The starting design is a helical minibinder of 74 residues against shikimate kinase from Fulvivirga. All structures and binding effects described here are computed, and none has been measured.

Target sequence: MALFNRKIVLIGMPGSGKTTVGRQLAQEMNLAFIDMDEEIVKREGRSIAEIFSADGEDYFREVENKVLQAILGGSEHCIVATGGGAPCFFDSMEVINKNGISVFIDETVEELVVRMGRGEVSKRPKLYSEKQNVNELLEELFQKRKPFYNQAGLRWSSEEGLQRLIEKIKKAD

Starting binder sequence: MKVSEAFRELQEFIKEEGDEESRKAFAEALASLRDLDGPYIFAELFLRFREESGGSPSEFFRNSDFQKFLKLIQ

A model of the two together, with the target as the first chain:
């Protein structure tokens, strides 16, 4: 019996919880979990920061694309957590949607900032509402990436809960 | 200046001249973001800081906006 090579591919901004949600989802669905950042590090023998500083963004995106192609071409039914920019280069969204079920983890920039703050944000909500270069940069990045994220087959936010995500995935499979 | 060159400048500064607190904060911040977006965000923040003030990497790491960002991601 041949297994389908469909992947469940999580996309979204940094801080959206792709890795955390992905590990939880894989556990609940009894699927393998693949973190693309870990696979890039394994392939390159260097951290992502080292790759970026030594060889620049263009090289990193080429390596990332090769890793993505390798994962999607494999035979394993798995959950894949992608980097925030991975959907936005080459024909990546086309390839993702051809070979799997894509899930956009759709969180507001405000929620992303809360998650990156590891809980301290709840004590000082006004600090995160102030004009900050980080918030502006994240919003700019999100607006540039949104057309790619919107190509995902499924959309979900943490407010909906993990069980709802599982239901959406099973319905789309 | 390319974003990757700006990041390299920050990384070299931390390695060569950064104090222990700055090194720890930088490493923790990079680990928290877990993808190219971490290095990219730091580099873009530094480029904006330099364009607005002409400041050095040393001044950037002591800058209040950068320090606020570090608190946000910790």
């Amino acid at each position: 019996m041949a297994l389908f090579n469909r992947k469940i591919v999580l996309i979204g901004m940094p801080g959206s919880g792709k890795t955390t949600v992905g590990r939880q989802l894989a556990q609940e669905m009894n699927l393998a979990f693949i973190d693309m950042d870990e696979e890039i590090v394994k392939r390159e023998g260097r951290s992502i920061a080292e790759i970026f500083s030594a060889d620049g963004e263009d090289y990193f995106r080429e390596v990332e694309n090769k890793v993505l192609q390798a994962i999607l071409g494999g035979s394993e039914h798995c959950i894949v957590a992608t980097g925030g920019g991975a959907p936005c280069f080459f024909d990546s969204m086309e390839v993702i949607n051809k070979n799997g079920i894509s899930v956009f983890i759709d969180e507001t920039v405000e929620e992303l900032v809360v998650r990156m703050g590891r809980g301290e944000v709840s004590k000082r909500p006004k600090l995160y509402s102030e004009k900050q270069n980080v918030n502006e940069l994240l919003e700019e990045l999100f607006q540039k990436r949104k057309p790619f994220y919107n190509q995902a087959g499924l959309r979900w936010s943490s407010e909906e809960g993990l069980q709802r995500l599982i239901e959406k995935i099973k319905k789309a499979d | 200046m390319k974003v990757s060159e700006a990041f390299r400048e920050l990384q070299e500064f931390i390695k060569e001249e950064g104090d222990e607190e700055s090194r720890k904060a930088f490493a923790e911040a990079l680990a928290s973001l877990r993808d190219l977006d971490g290095p990219y965000i730091f580099a873009e923040l530094f480029l904006r800081f330099r364009e607005e003030s002409g400041g050095s990497p040393s001044e950037f790491f002591r800058n209040s906006d950068f320090q606020k960002f570090l608190k946000l991601i910790q």

The binder's first helix lies along target Ala49, Phe52 and Ser53. At the start of its third helix, Leu36 rests among target Ile48, Phe52, Glu57 and Phe60, and Asp37 forms a salt bridge with target Arg145. Further along, binder Ile41, Glu44, Leu45 and Arg48 meet target Leu137, while the fifth helix reaches target Val113, Met116 and Val134.

## Candidate 1

K68L is predicted to strengthen binding. Lys68, in the binder's fifth helix, only grazes target Glu130 and Gln132, whereas leucine settles against target Tyr128, which probably suits a nonpolar neighbor. Binder Arg48 also gains contact with target Asn133 and a salt bridge to Glu136. This becomes the parent sequence.

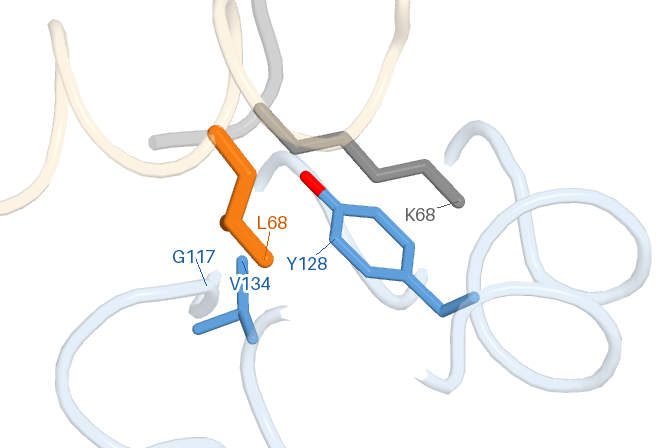
K68L near target Gly117, Tyr128 and Val134, with the old binder overlaid on the new pose (old side chain gray, new orange, target residues blue). Dashes in these pictures mark polar contacts in a single prediction; the discussion ignores those that don't recur across predictions.

## Candidate 2

With D37K and L68E, computed binding goes down sharply. No reliable pose emerges, so the new contacts are unknown. Lysine puts a positive charge where binder Asp37 paired with target Arg145, and glutamate puts a charge where leucine met target Tyr128. Either could be responsible, and neither is kept.

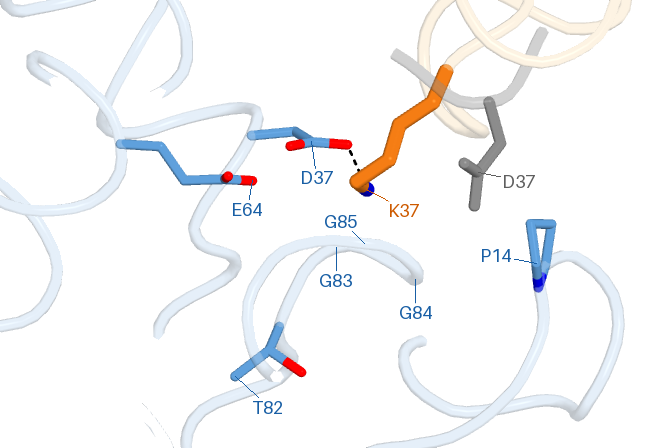
D37K with target Pro14, Asp37, Glu64 and the stretch from Thr82 to Gly85.

## Candidate 3

Q11F with L36K ranks far lower than the parent sequence. Binder Phe11 lies against target Ala49, Glu50 and Ser53 but cannot make glutamine's hydrogen bond to Ser53. Binder Lys36 gives up target Phe52 and Glu57 and forms salt bridges with target Asp37 and Glu64. The new ion pairs may not repay the lost hydrogen bond and nonpolar contact, although the two replacements cannot be judged separately. Both are dropped.

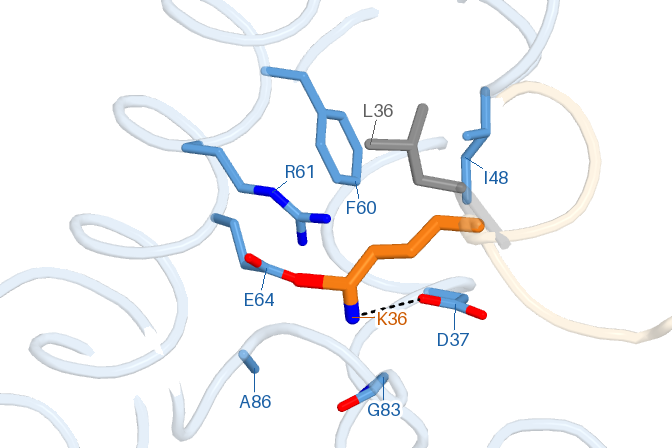
L36K among target Asp37, Ile48, Phe60, Arg61 and Glu64.

## Candidate 4

The predicted effect of S4I and D35M is strongly negative. In the parent sequence, binder Ser4 touches target Phe52, and binder Asp35, in a loop, sits near the like charge of target Asp37. Removing that repulsion might seem helpful, but the candidate has no dependable pose and the contacts offer no explanation. The parent sequence stays.

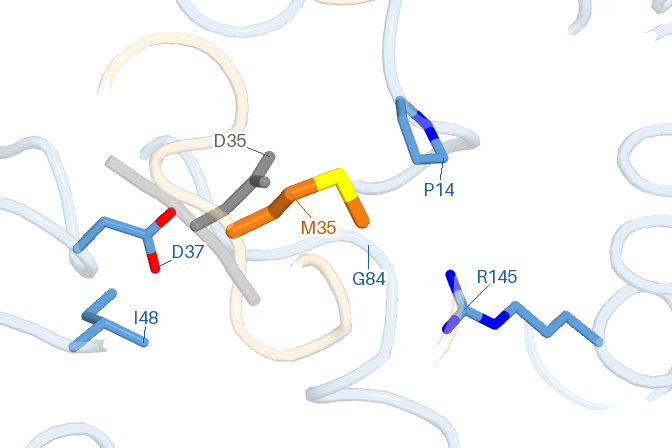
D35M with target Pro14, Asp37, Ile48, Gly84 and Arg145.

## Candidate 5

V3T, S4Q and P39V together come out ahead in the prediction. Binder Thr3 keeps valine's contact with target Phe52. The longer Gln4 hydrogen-bonds to the backbone of target Phe52 and Ser53 and reaches Gly56. In the third helix, Val39 adds target Ile48 to proline's contacts with Ala49 and Phe52. Elsewhere, binder Asp65 gains hydrogen bonds to the backbone of target Asn133 and Val134. No single replacement can take the credit, and all three are carried forward.

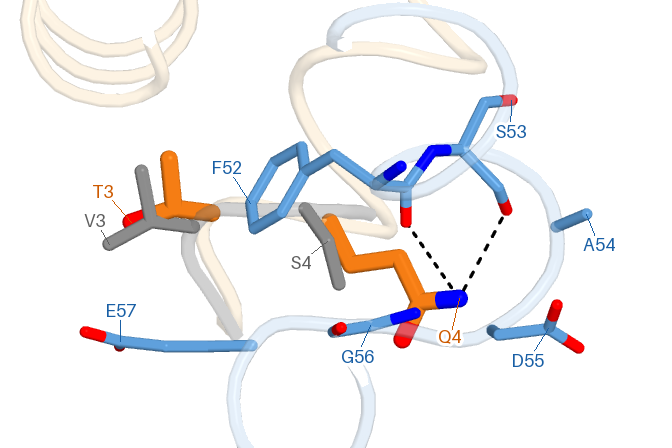
S4Q and V3T beside the target segment from Phe52 to Glu57.

## Candidate 6

L30W, R34V and D37F are predicted to weaken binding greatly. In the binder's second helix, Trp30 meets target Ala49 and Glu50, where leucine only brushed Ala49. Binder Val34 stays as peripheral as arginine. Binder Phe37 keeps target Pro14 and adds Met116, Leu138 and Leu141, but forfeits the salt bridge to Arg145. That loss is a plausible cause, though not isolated here, and the set is discarded.

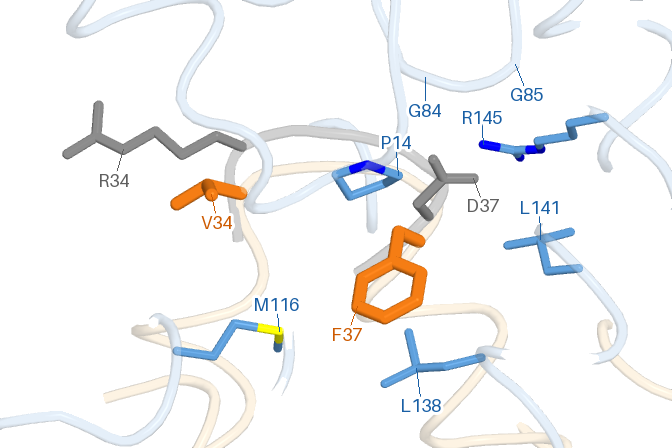
D37F and R34V with target Pro14, Met116, Leu138, Leu141 and Arg145.

## Candidate 7

D37R alone sends computed binding steeply down, and the model no longer places the binder with confidence. Arginine brings a long, positive side chain to a site where aspartate touched target Pro14 and paired with Arg145. Together with the lysine and phenylalanine candidates, this suggests that the site favors a short acidic residue. Binder Asp37 is retained.

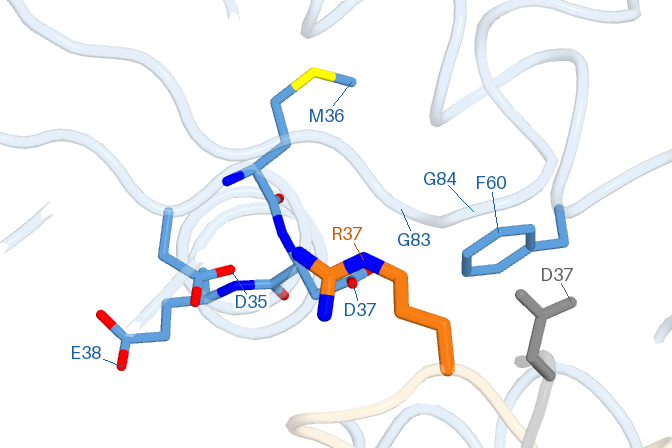
D37R overlaid on the earlier design's pose, near target Asp35, Met36, Asp37, Glu38 and Phe60.

## Candidate 8

Q11E ranks higher. Like glutamine, binder Glu11 hydrogen-bonds to target Ser53, and a carboxylate may be the better acceptor for the serine hydroxyl. The contacts do not fully explain the gain, since none is added and some lapse, including the hydrogen bond from binder Arg48 to target Asn133. Glu11 enters the parent sequence.

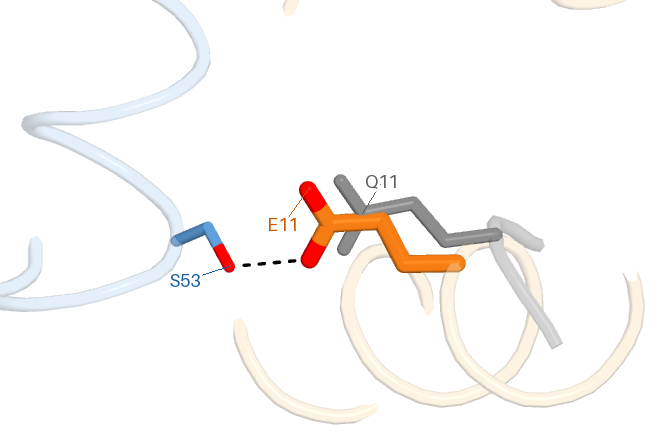
Q11E beside target Ser53.

## Candidate 9

L45T falls far behind in the prediction. Leu45, in the binder's third helix, fits against target Asn133, Val134 and Leu137, while threonine only skims the last two. A shorter, more polar side chain probably leaves this largely hydrophobic patch poorly covered, and it is also less favorable in a helix. Leucine stays.

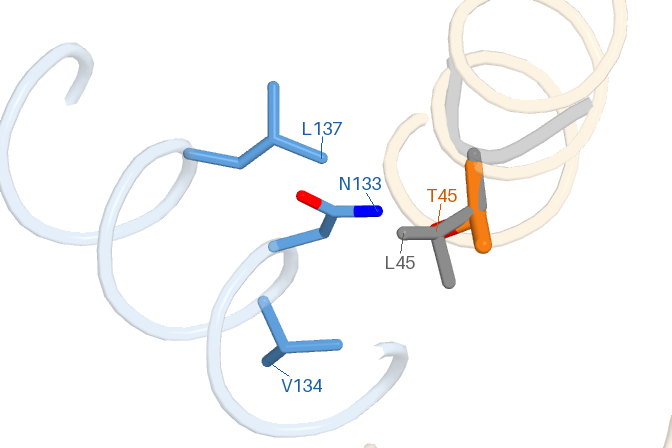
L45T facing target Asn133, Val134 and Leu137.

## Candidate 10

R34K leaves computed binding about the same. At this binder loop position, arginine and lysine both make only glancing contact with target Asp37 and Ile48. The charge is preserved and little appears to depend on the side chain's shape. The replacement is not adopted.

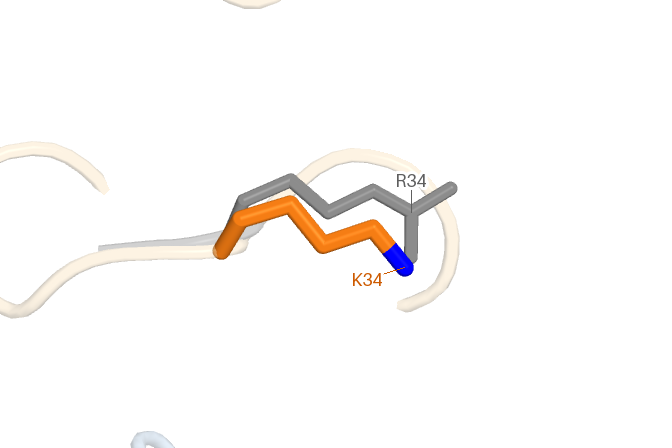
R34K, with no target residue close enough to be drawn.

## Candidate 11

The predicted effect of Q74H is roughly neutral. Gln74, the binder's last residue, makes a hydrogen bond involving the backbone with target Arg118, whereas histidine has no lasting target contact. A bond at a mobile chain end may contribute little. The parent sequence keeps glutamine.

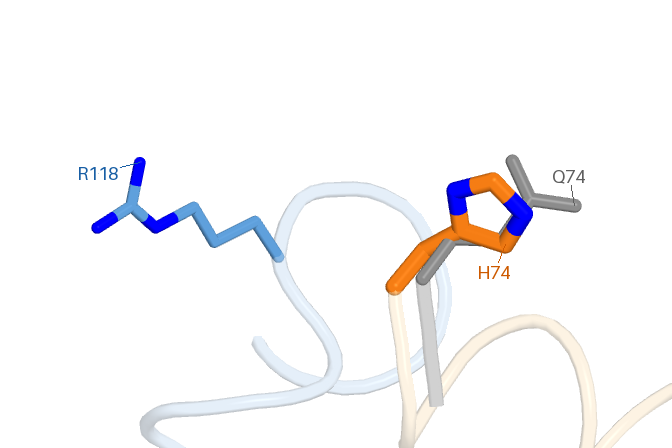
Q74H near target Arg118.

## Candidate 12

D35K, L36Y and R48L rank much lower, and the binder shifts on the target. Binder Lys35 exchanges one like-charge neighbor, target Asp37, for another, Arg23. Binder Tyr36 leaves the pocket of target Ile48, Phe52 and Phe60 to lie against Gly15. Binder Leu48 still touches target Leu137 but cannot form arginine's salt bridges to Glu136 and Glu140. Any of these could contribute, and none is kept.

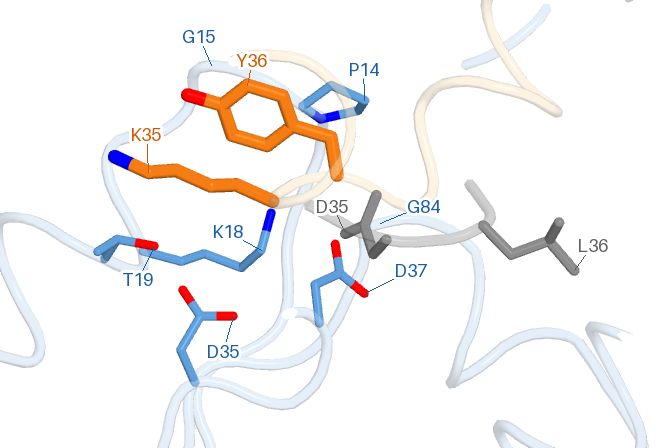
L36Y and D35K near target Pro14, Gly15, Lys18 and Asp37, with the old binder overlaid on the new pose.

## Candidate 13

L36R by itself is predicted to weaken binding severely. Binder Arg36 still touches target Phe52 and Phe60 and forms a salt bridge with Glu57, but it loses Ile48 and approaches the positive Arg61. With the lysine and tyrosine candidates also faring poorly, the pocket seems to suit a compact, nonpolar side chain. Leu36 remains.

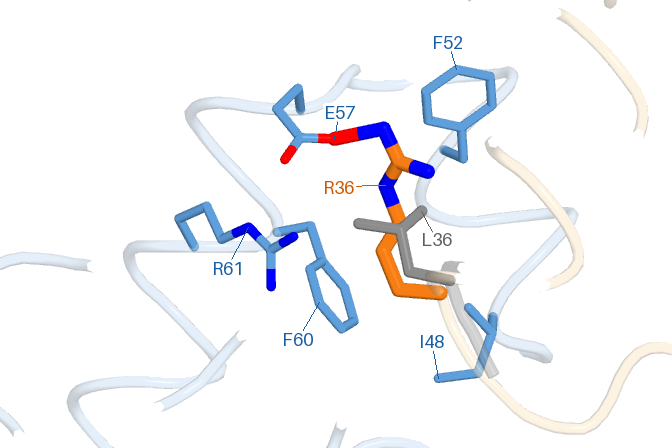
L36R among target Ile48, Phe52, Glu57, Phe60 and Arg61.

## Candidate 14

Combining R48L, L68F and L72Q makes computed binding go down by a wide margin. The pose moves, and binder Leu48 again lacks the salt bridges to target Glu136 and Glu140. Binder Phe68 meets target Val134, where leucine by now only grazed Gln132. Binder Gln72 loses leucine's contacts with target Val113, Met116, Gly117 and Val121. R48L is common to both candidates with shifted poses, which casts suspicion on it without isolating it. All three are dropped.

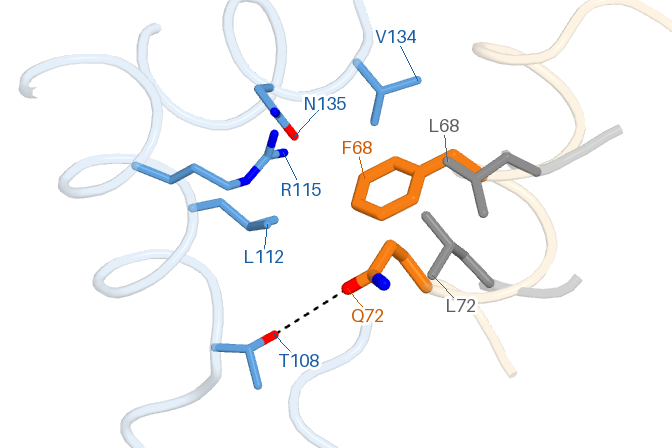
L72Q and L68F near target Leu112, Arg115, Val134 and Asn135, with the old binder overlaid on the new pose.

## Candidate 15

For Y40M with L68Y, the predicted effect is positive. Binder Tyr40 has no stable target contact in the parent sequence, while the flexible methionine reaches target Phe52 and Glu57. Binder Tyr68 spreads across target Tyr128, Gln132, Val134 and Asn135 and hydrogen-bonds to Asn135, a mixed surface that plausibly suits a ring with a polar tip. Both positions become more engaged, so their shares of the gain are unknown. Both replacements are kept.

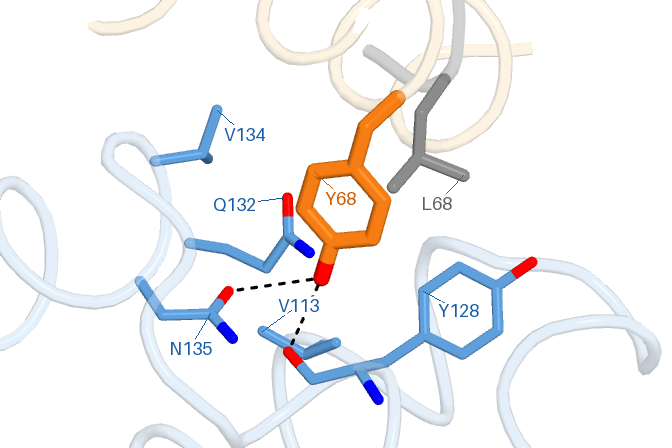
L68Y with target Val113, Tyr128, Gln132, Val134 and Asn135.

## Candidate 16

L72S ranks about level with the parent sequence. Binder Leu72 touches target Val113 and Met116, and serine keeps only Met116. Binder Ile41 also loses target Leu138, and Tyr68 loses some contact with Asn135. This tolerance suggests that a large hydrophobic residue is not essential at position 72, and that L72Q need not explain the earlier drop. The replacement is not carried forward.

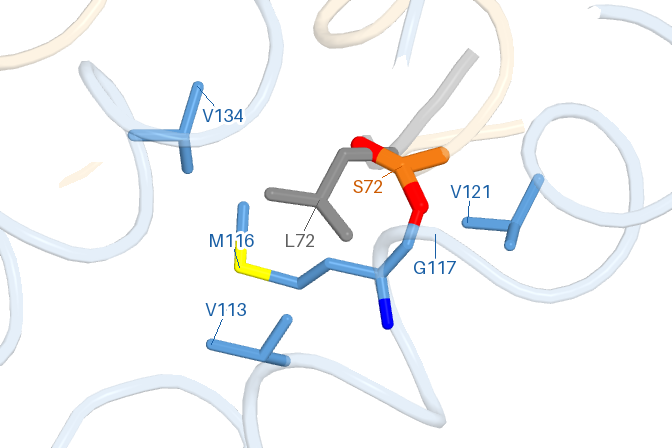
L72S near target Val113, Met116, Gly117, Val121 and Val134.

## The final design

The best design is candidate 15, which differs from the start by V3T, S4Q, Q11E, P39V, Y40M and K68Y. It ranks far higher than the starting design in predicted binding, and its interface is modelled with confidence.

Final binder sequence: MKTQEAFRELEEFIKEEGDEESRKAFAEALASLRDLDGVMIFAELFLRFREESGGSPSEFFRNSDFQYFLKLIQ

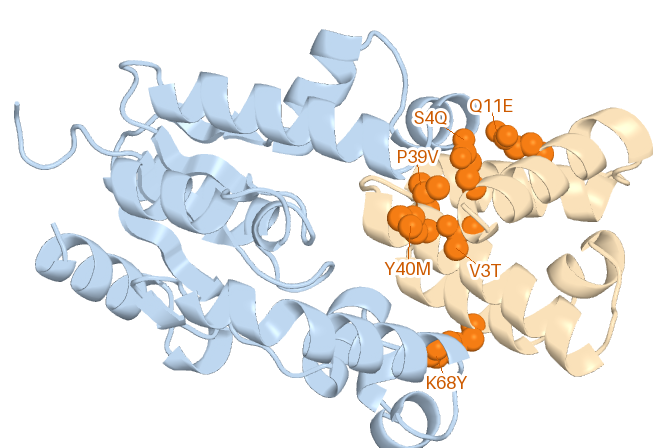
The final complex, with the target pale blue, the binder pale orange and the side chains that differ from the start shown as orange spheres.

## What the target favors

The predictions favor three features in the binder's third helix, each supported by a single replacement: a compact hydrophobic Leu36 against target Ile48, Phe52 and Phe60; an acidic Asp37 paired with target Arg145; and a full-sized hydrophobic Leu45 over target Val134 and Leu137. Binder Arg48, bridging target Glu136 and Glu140, also appears worth keeping, though it is only ever replaced alongside other residues.

Around this core, the predictions favor Glu11 as a hydrogen-bond partner for target Ser53 and an uncharged, largely nonpolar residue at binder position 68 beside target Tyr128, with tyrosine in the best design. Binder Gln4, bonding to the target backbone, and the nonpolar Val39 and Met40 join Phe7 around target Phe52, although their benefit is seen only in combinations. Binder positions 34, 72 and 74 tolerate the single replacements tried.

The changes to avoid, by these predictions, are a positive charge at binder position 36 or 37 and a small polar residue at 45. Aromatic residues at 36 or 37, and replacements of binder Asp35, appear only in combinations that rank far lower. New salt bridges or extra nonpolar contacts do not raise predicted binding in the candidates that disturb this core.